Mutating a nanobody against the metalloprotease SPCC1442.07c

The starting design is a nanobody modelled against the ubiquitin and WLM domain-containing metalloprotease SPCC1442.07c of Schizosaccharomyces pombe.

Target sequence: GSIYTFNELVVLDYPHKDRALRYLERLRDDTGIKKIMDSHRWTVPLLSEMDPAEHTRHDSKTLGLNHNQGAHIELRLRTDRYDGFRDYKTVKSTLIHQLTHNVHGEHDSSFWELFRQLTKEADAADLL

Starting nanobody: QVQLQESGGGLVQAGGSLRLSCAASGSIDRIKSMGWYRQAPGKQRELVAVILFSRLIYADSVKGRFTISRDNAKNTVYLQMDSLRPEDTAVYYCNAVLRSPNVNGYWGQGTQVTVSS

Structure prediction before any mutation:
């Protein structure tokens, strides 16, 4: 397979962790995500689940983190520590947001331009 | 703030061993992960080994040869590198990530590991 992918997928040891792992696998294998990773030659060594108890002030602001220009991306998959999971479309959009941070650290106009472009690339790949 | 001090790099022949150390100081009580990344000339920085959520994560290329460990009393993370190969030659960087919101992480200055044939 392509080397432009997510190498290690790590989830927390909470109930339904098999579902959380499948969620990360779904994202890794998503046609749109694969397309943008290939096009931009990105490899993310570690994709992990964010603890639902961390960064809880604003869900939209703390739904994901990009560490070290894509060396480690974290995603909030859950609404709680039990069986609540966030909407796939929202988490996928968050992942694209974090991938944009591979190039732009600040949320300036260049960041949002790339984010919109990546979203369009991913959406286009999904329709084919 | 967190400061990371690496040590233990050097020159070694293929098949040899090295042990890297990374001591963390400062606001260390909120560290959620520590680990090692490496970067060879002309290549992207890659994960070598990370301790995250008490899990030990290794790149496929080093599994079975490298062992990461942590001494909580000293706030130090070690990378034992055995059966070294020339392709392990790189600058090795210690990394720490905190639980605090919007903190991307902290890096050491790097230590060179050179494995000769």
């Amino acid at each position: 397979g392509s080397i432009y992918t997510f190498n290690e997928l790590v989830v927390l040891d909470y109930p339904h962790k098999d579902r959380a792992l499948r969620y990360l696998e779904r994202l890794r294998d998503d046609t749109g995500i694969k397309k943008i990773m290939d096009s931009h030659r990105w490899t993310v060594p570690l994709l992990s689940e964010m603890d639902p108890a961390e960064h809880t002030r604003h869900d939209s602001k703390t739904l994901g983190l990009n560490h070290n220009q894509g060396a480690h991306i974290e995603l909030r998959l859950r609404t709680d520590r039990y069986d609540g999971f966030r909407d796939y479309k929202t988490v996928k959009s968050t992942l694209i947001h974090q991938l944009t941070h591979n190039v732009h650290g600040e949320h300036d106009s260049s960041f949002w331009e790339l984010f919109r472009q990546l979203t369009k690339e991913a959406d286009a790949a999904d329709l084919l | 703030q967190v400061q990371l001090q690496e040590s233990g790099g050097g020159l070694v022949q293929a098949g040899g061993s090295l042990r890297l150390s990374c001591a963390a100081s400062g606001s260390i009580d909120r560290i959620k992960s520590m680990g090692w990344y490496r970067q060879a000339p002309g290549k992207q920085r890659e994960l070598v080994a990370v301790i995250l959520f008490s899990r030990l994560i290794y790149a496929d290329s080093v599994k079975g040869r490298f062992t990461i460990s942590r001494d909580n009393a000293k706030n130090t993370v070690y990378l034992q590198m055995d059966s070294l190969r020339p392709e392990d030659t790189a600058v090795y960087y210690c990394n720490a990530v905190l639980r605090s919101p919007n903190v991307n992480g902290y890096w050491g200055q790097g230590t060179q590991v050179t494995v000769s044939s």

Residues are numbered sequentially along each chain, without an antibody numbering scheme. All structures and binding outcomes here come from computation, and none has been measured.

The nanobody sits across the target's strands and neighbouring loops. In CDR1, K32 forms salt bridges with target E54 and E74. In CDR2, L52 meets target H72, F53 meets L12, and I57 covers E8, V10 and L46. In CDR3, V97 rests against target H67, which also hydrogen-bonds to the backbone of N104. Framework residues Y37, L47 and W107 touch target A71, L46 and N68 respectively, while D60 lies near the like-charged target E8.

Each round makes one nanobody mutation in the template, the best design so far, which is initially the starting design.

1. R99N in CDR3 is expected to reduce affinity, so the template stays. The arginine only grazes target E54, and the asparagine grazes E54 and H55. These faint contacts explain little, but losing a positive charge near a glutamate may be the cost.

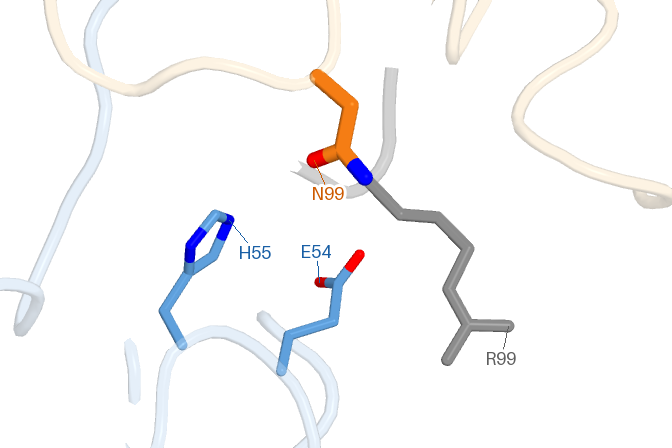
R99N beside target E54 and H55, with the old side chain gray, the new one orange and target residues blue. Each close-up shows one of several predicted models, with close polar atoms joined by dashes; the description keeps to bonds found in a majority of the models.

2. I57R in CDR2 is predicted to diminish binding and is dropped. Isoleucine covers target E8, V10 and L46, whereas arginine keeps only V10 and forms no salt bridge with E8. Nearby, nanobody V50 gains target L46, and L52 trades H72 for V10. A long, charged side chain seems ill suited to this largely nonpolar patch.

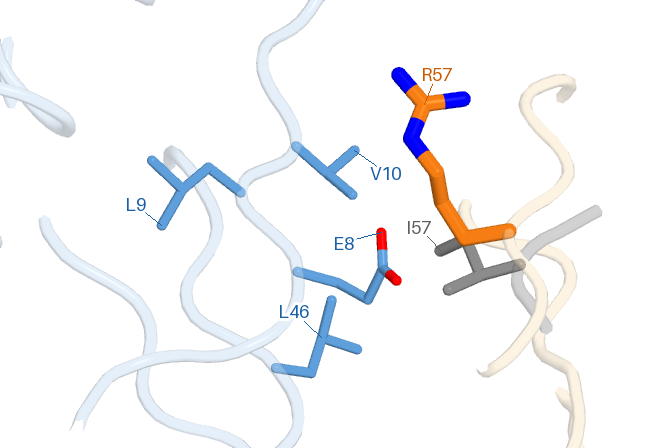
I57R with target E8, L9, V10 and L46.

3. L52H in CDR2 leaves predicted affinity about the same, and the template keeps leucine. Both side chains lie against target H72, suggesting that a polar ring can supply this contact too.

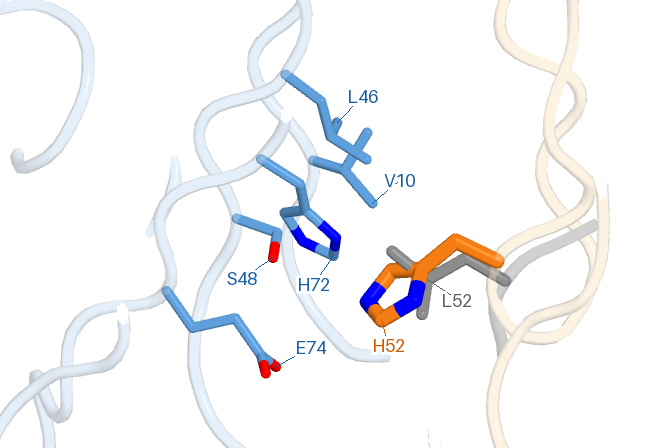
L52H with target V10, L46, S48, H72 and E74.

4. With R99E, affinity is expected to fall, so arginine remains. A light touch on target E54 becomes a close approach of two negative charges, which probably repel. Nanobody K32 gains packing with target E74 and Q44 hydrogen-bonds to target T43, but L52 loses H72.

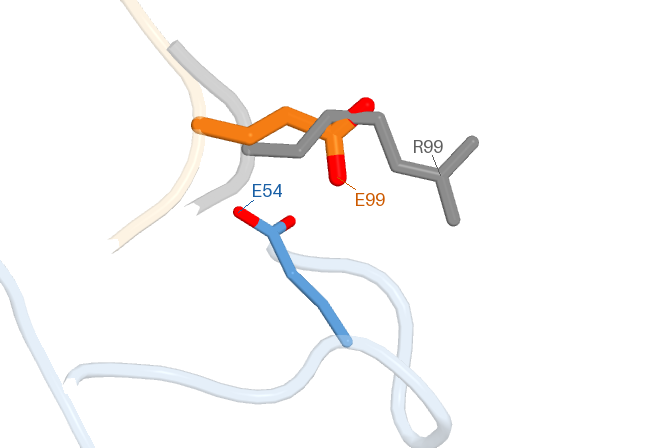
R99E beside target E54.

5. F53Y in CDR2 is predicted to boost binding and enters the template. Tyrosine preserves the ring's contact with target L12, and nanobody S100 now settles against target E54. The added hydroxyl may suit a spot where nonpolar surface borders acidic residues, although it shows no hydrogen bond in this model.

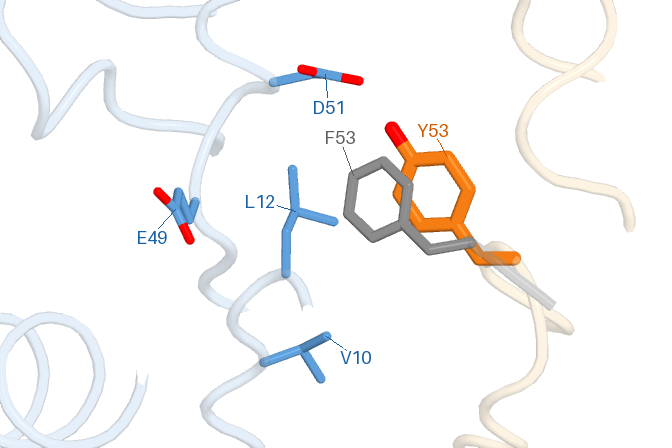
F53Y with target V10, L12, E49 and D51.

6. N102D in CDR3 makes no appreciable difference to expected affinity and is not adopted. Neither residue holds a steady contact with the target, which may be why the extra charge matters little.

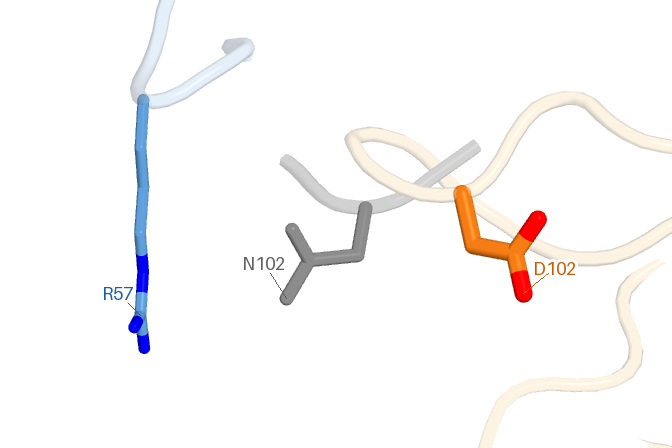
N102D near target R57.

7. Binding is predicted to weaken with P101H in CDR3, and proline stays. Proline rests against target T56, while histidine merely brushes H55. The nanobody shifts position, with S100 losing its packing against target E54 and L52 picking up V10. Proline's rigid ring may help hold the loop in shape.

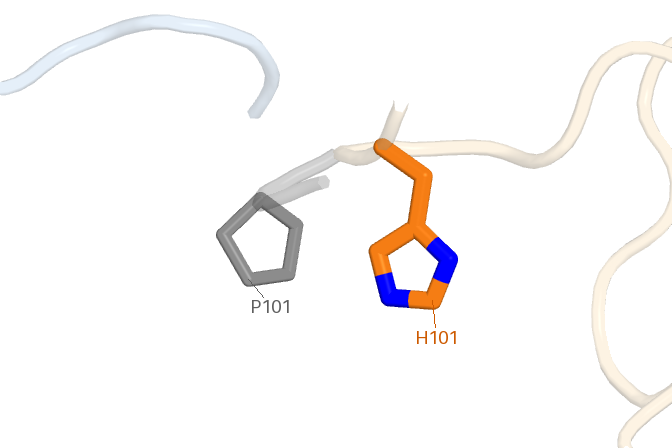
P101H, with the old binder laid onto the new pose and no target residue close enough to be drawn.

8. I57L is expected to reduce affinity, leaving the template unchanged. Isoleucine here contacts target E8 and L46, and leucine reaches both plus V10, so the contacts do not explain the loss. Leucine branches farther from the backbone, and that shape may fit less comfortably.

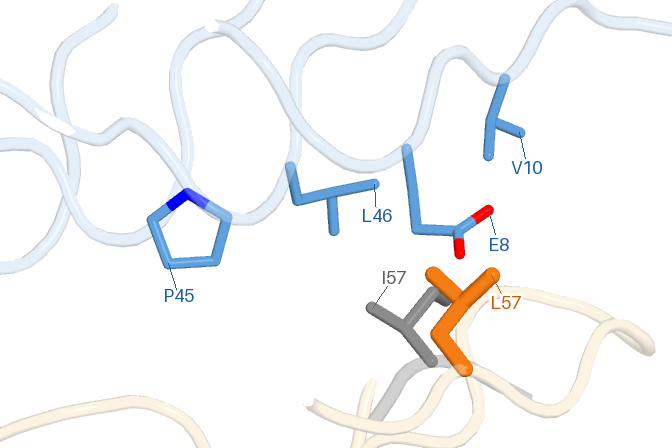
I57L with target E8, V10, P45 and L46.

9. S100D in CDR3 is predicted to diminish binding and is set aside. Serine hydrogen-bonds to target E54 through both backbone and side chain, and nestles against E54 and H55. Aspartate keeps none of this, plausibly because the glutamate repels it. Nanobody V103 also loses target L65, though K32 gains packing with E74.

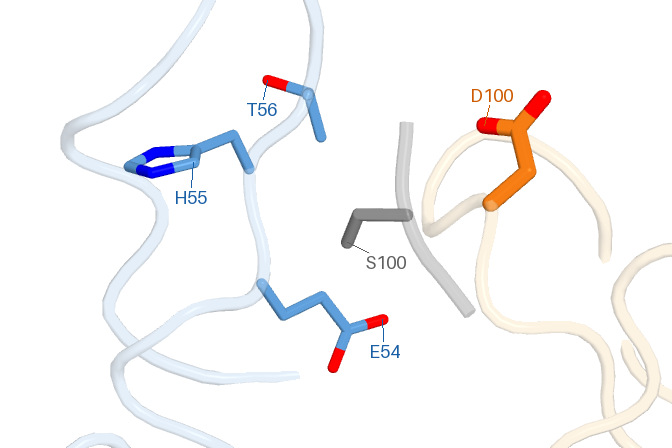
S100D with target E54, H55 and T56.

10. G105Q in CDR3 is expected to enhance affinity and joins F53Y in the template. Glycine makes no lasting contact, whereas glutamine's amide reaches target N68 and forms a hydrogen bond, a likely source of the gain. Elsewhere, nanobody N102 gains a hydrogen bond to target R57, and S100 loses its backbone bond to E54.

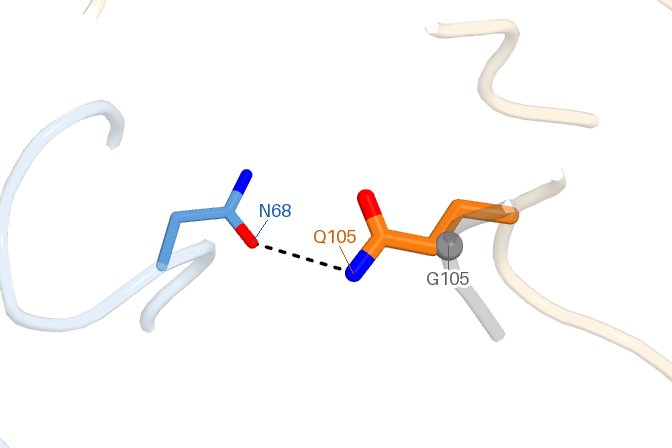
G105Q beside target N68.

11. R55L in CDR2 brings a large drop in predicted affinity and is discarded. Arginine forms a salt bridge with target E8 and lies along V10, while leucine only skims V10 and V11. Nanobody Y37 and Q105 both lose target N68, and D60 comes close to E8. New contacts from L47 to target L46 and from V97 to H67 apparently cannot compensate.

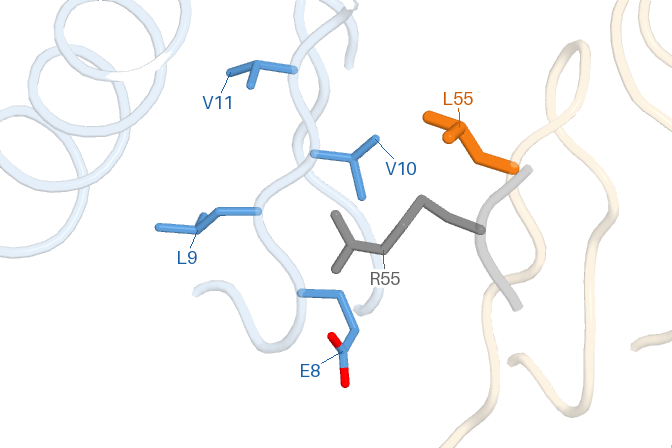
R55L with target E8, L9, V10 and V11.

12. Expected affinity holds level with N104S in CDR3, so asparagine is retained. The starting design's backbone bond to target H67 is absent from this template, and neither residue engages the target steadily, leaving little to gain or lose.

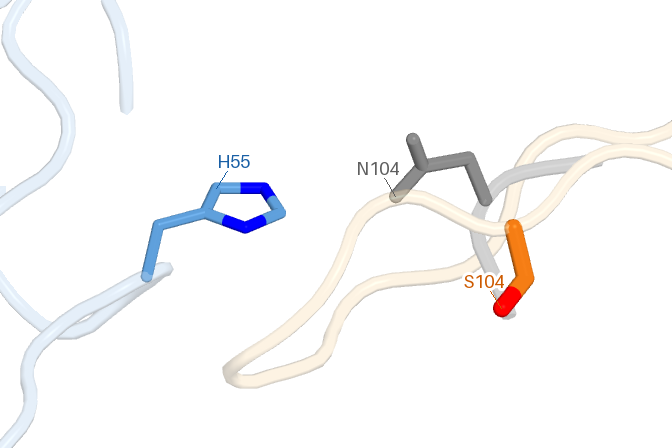
N104S near target H55.

13. I57V is predicted to leave binding essentially unchanged, and the template keeps isoleucine. Valine maintains the contacts with target E8 and L46. Unlike leucine and arginine, it shares isoleucine's branch at the beta carbon, which may matter more than length.

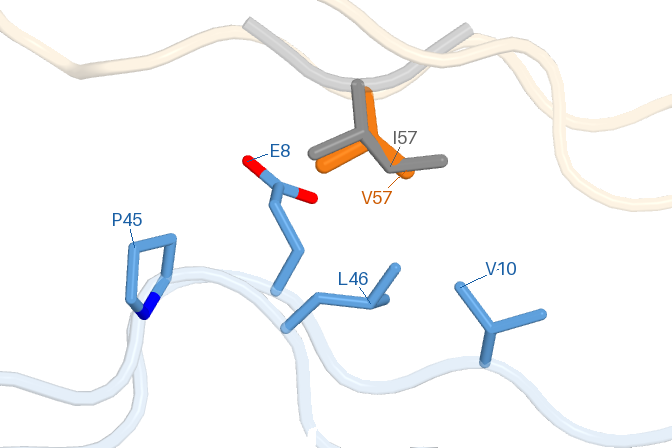
I57V with target E8, V10, P45 and L46.

14. V97L in CDR3 is predicted to boost binding and is carried forward with F53Y and G105Q. In the outgoing template, valine scarcely reaches target H67, whereas leucine sits firmly against it. The extra carbon probably closes a small gap beside the histidine ring.

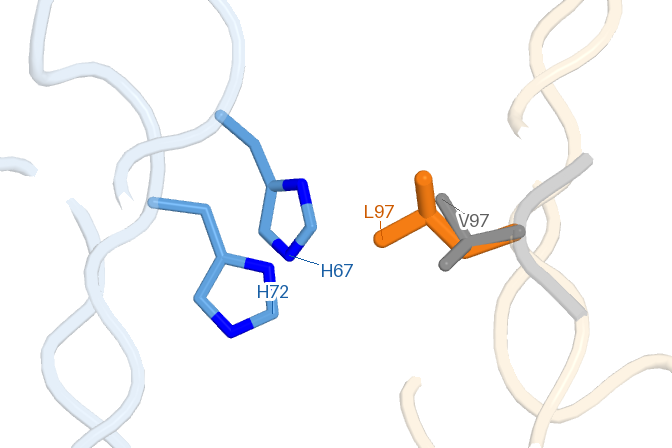
V97L with target H67 and H72.

15. R55I is expected to reduce affinity, and arginine stays. Both residues contact target V10, and this template shows no salt bridge from R55, so the contacts leave the loss unexplained. Arginine's charge may still help near target E8.

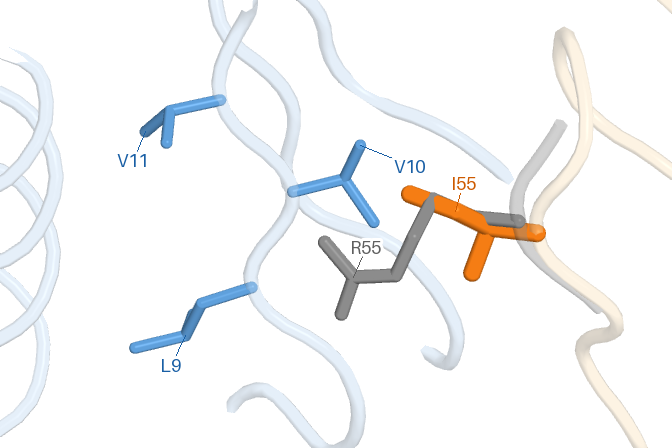
R55I with target L9, V10 and V11.

16. Predicted binding declines with Y53T, which is not kept. Tyrosine now both leans on target L12 and hydrogen-bonds to E54. Threonine holds neither contact, and nanobody L52 loses target H72. A hydroxyl seems of little use without the ring's reach and bulk.

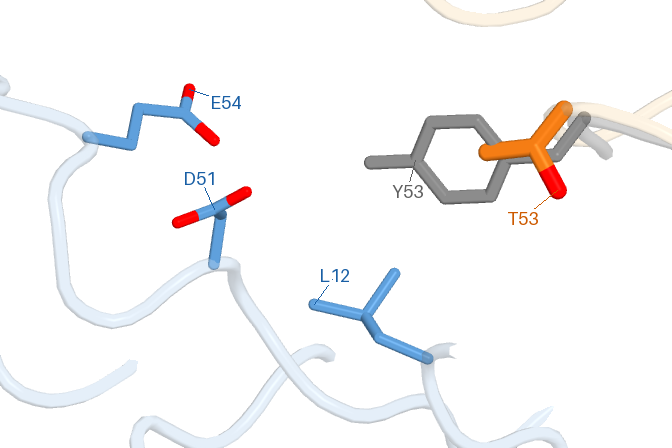
Y53T with target L12, D51 and E54.

17. I57V, tried on the template containing V97L, again has no clear effect on predicted affinity, so isoleucine remains. Valine keeps target E8 and L46 but gives up V10. Nanobody K32 gains packing with target E54, while L47 loses P45. Reaching V10 from this position appears dispensable.

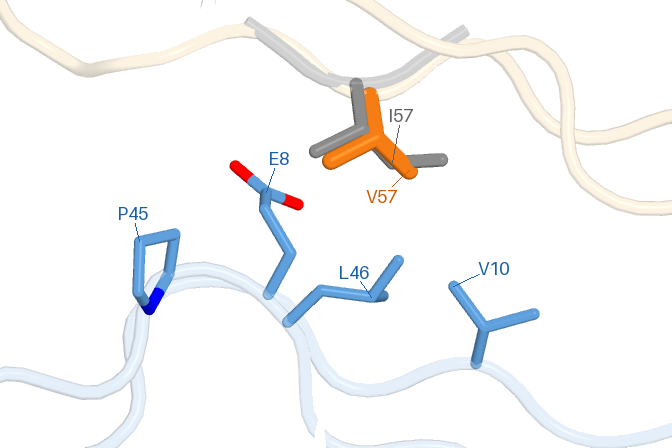
I57V with target E8, V10, P45 and L46.

18. R55L, repeated on the current template, is expected to reduce affinity sharply and is dropped. Arginine's firm contact with target V10 dwindles to a graze. Isoleucine keeps that contact and costs less, so leucine may pay for both lost charge and poorer fit.

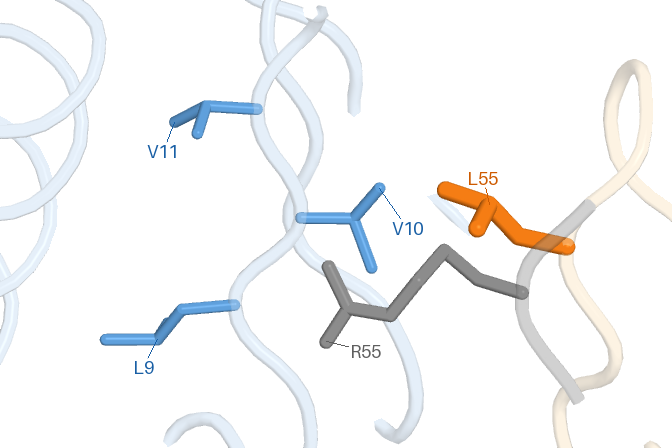
R55L with target L9, V10 and V11.

The best design overall carries F53Y, V97L and G105Q. It is predicted to bind far better than the starting nanobody, and its interface is modelled with confidence.

Final nanobody: QVQLQESGGGLVQAGGSLRLSCAASGSIDRIKSMGWYRQAPGKQRELVAVILYSRLIYADSVKGRFTISRDNAKNTVYLQMDSLRPEDTAVYYCNALLRSPNVNQYWGQGTQVTVSS

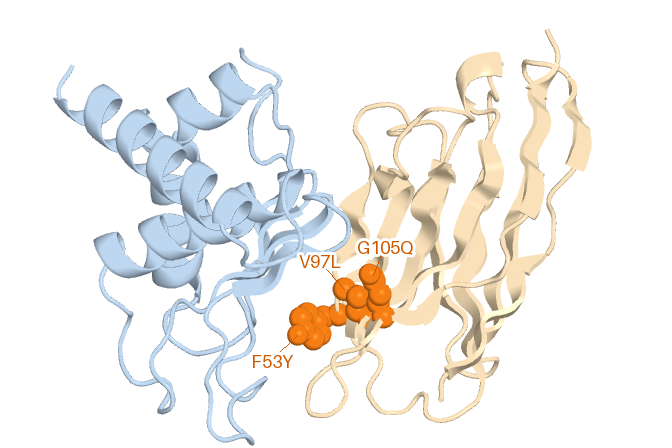
The final complex, with the target pale blue, the nanobody pale orange and the side chains that differ from the start as orange spheres.

Against the target's strand residues E8, V10 and L46, the predictions favor a beta-branched, nonpolar residue at nanobody position 57, either isoleucine or valine, and arginine at 55. Position 52, which meets target H72, accepts leucine or histidine. Position 53 does best with tyrosine, whose ring covers target L12 and whose hydroxyl can reach E54.

Around the target's acidic residues, the modelled interface uses positive or neutral partners. Nanobody K32 pairs with E54 and E74, and K63 with E8, though neither lysine is tested by mutation. R99 and S100 lie against target E54, with P101 preferred beside them. At target H67 and N68, the predictions favor leucine's reach at position 97 and glutamine's hydrogen bond at 105, with framework Y37 and W107 also meeting N68. Positions 102 and 104 tolerate the conservative changes tried.

The changes they disfavor are acidic residues at 99 or 100, asparagine at 99, histidine at 101, threonine in place of the ring at 53, leucine or arginine at 57, and aliphatic replacements for R55, above all leucine.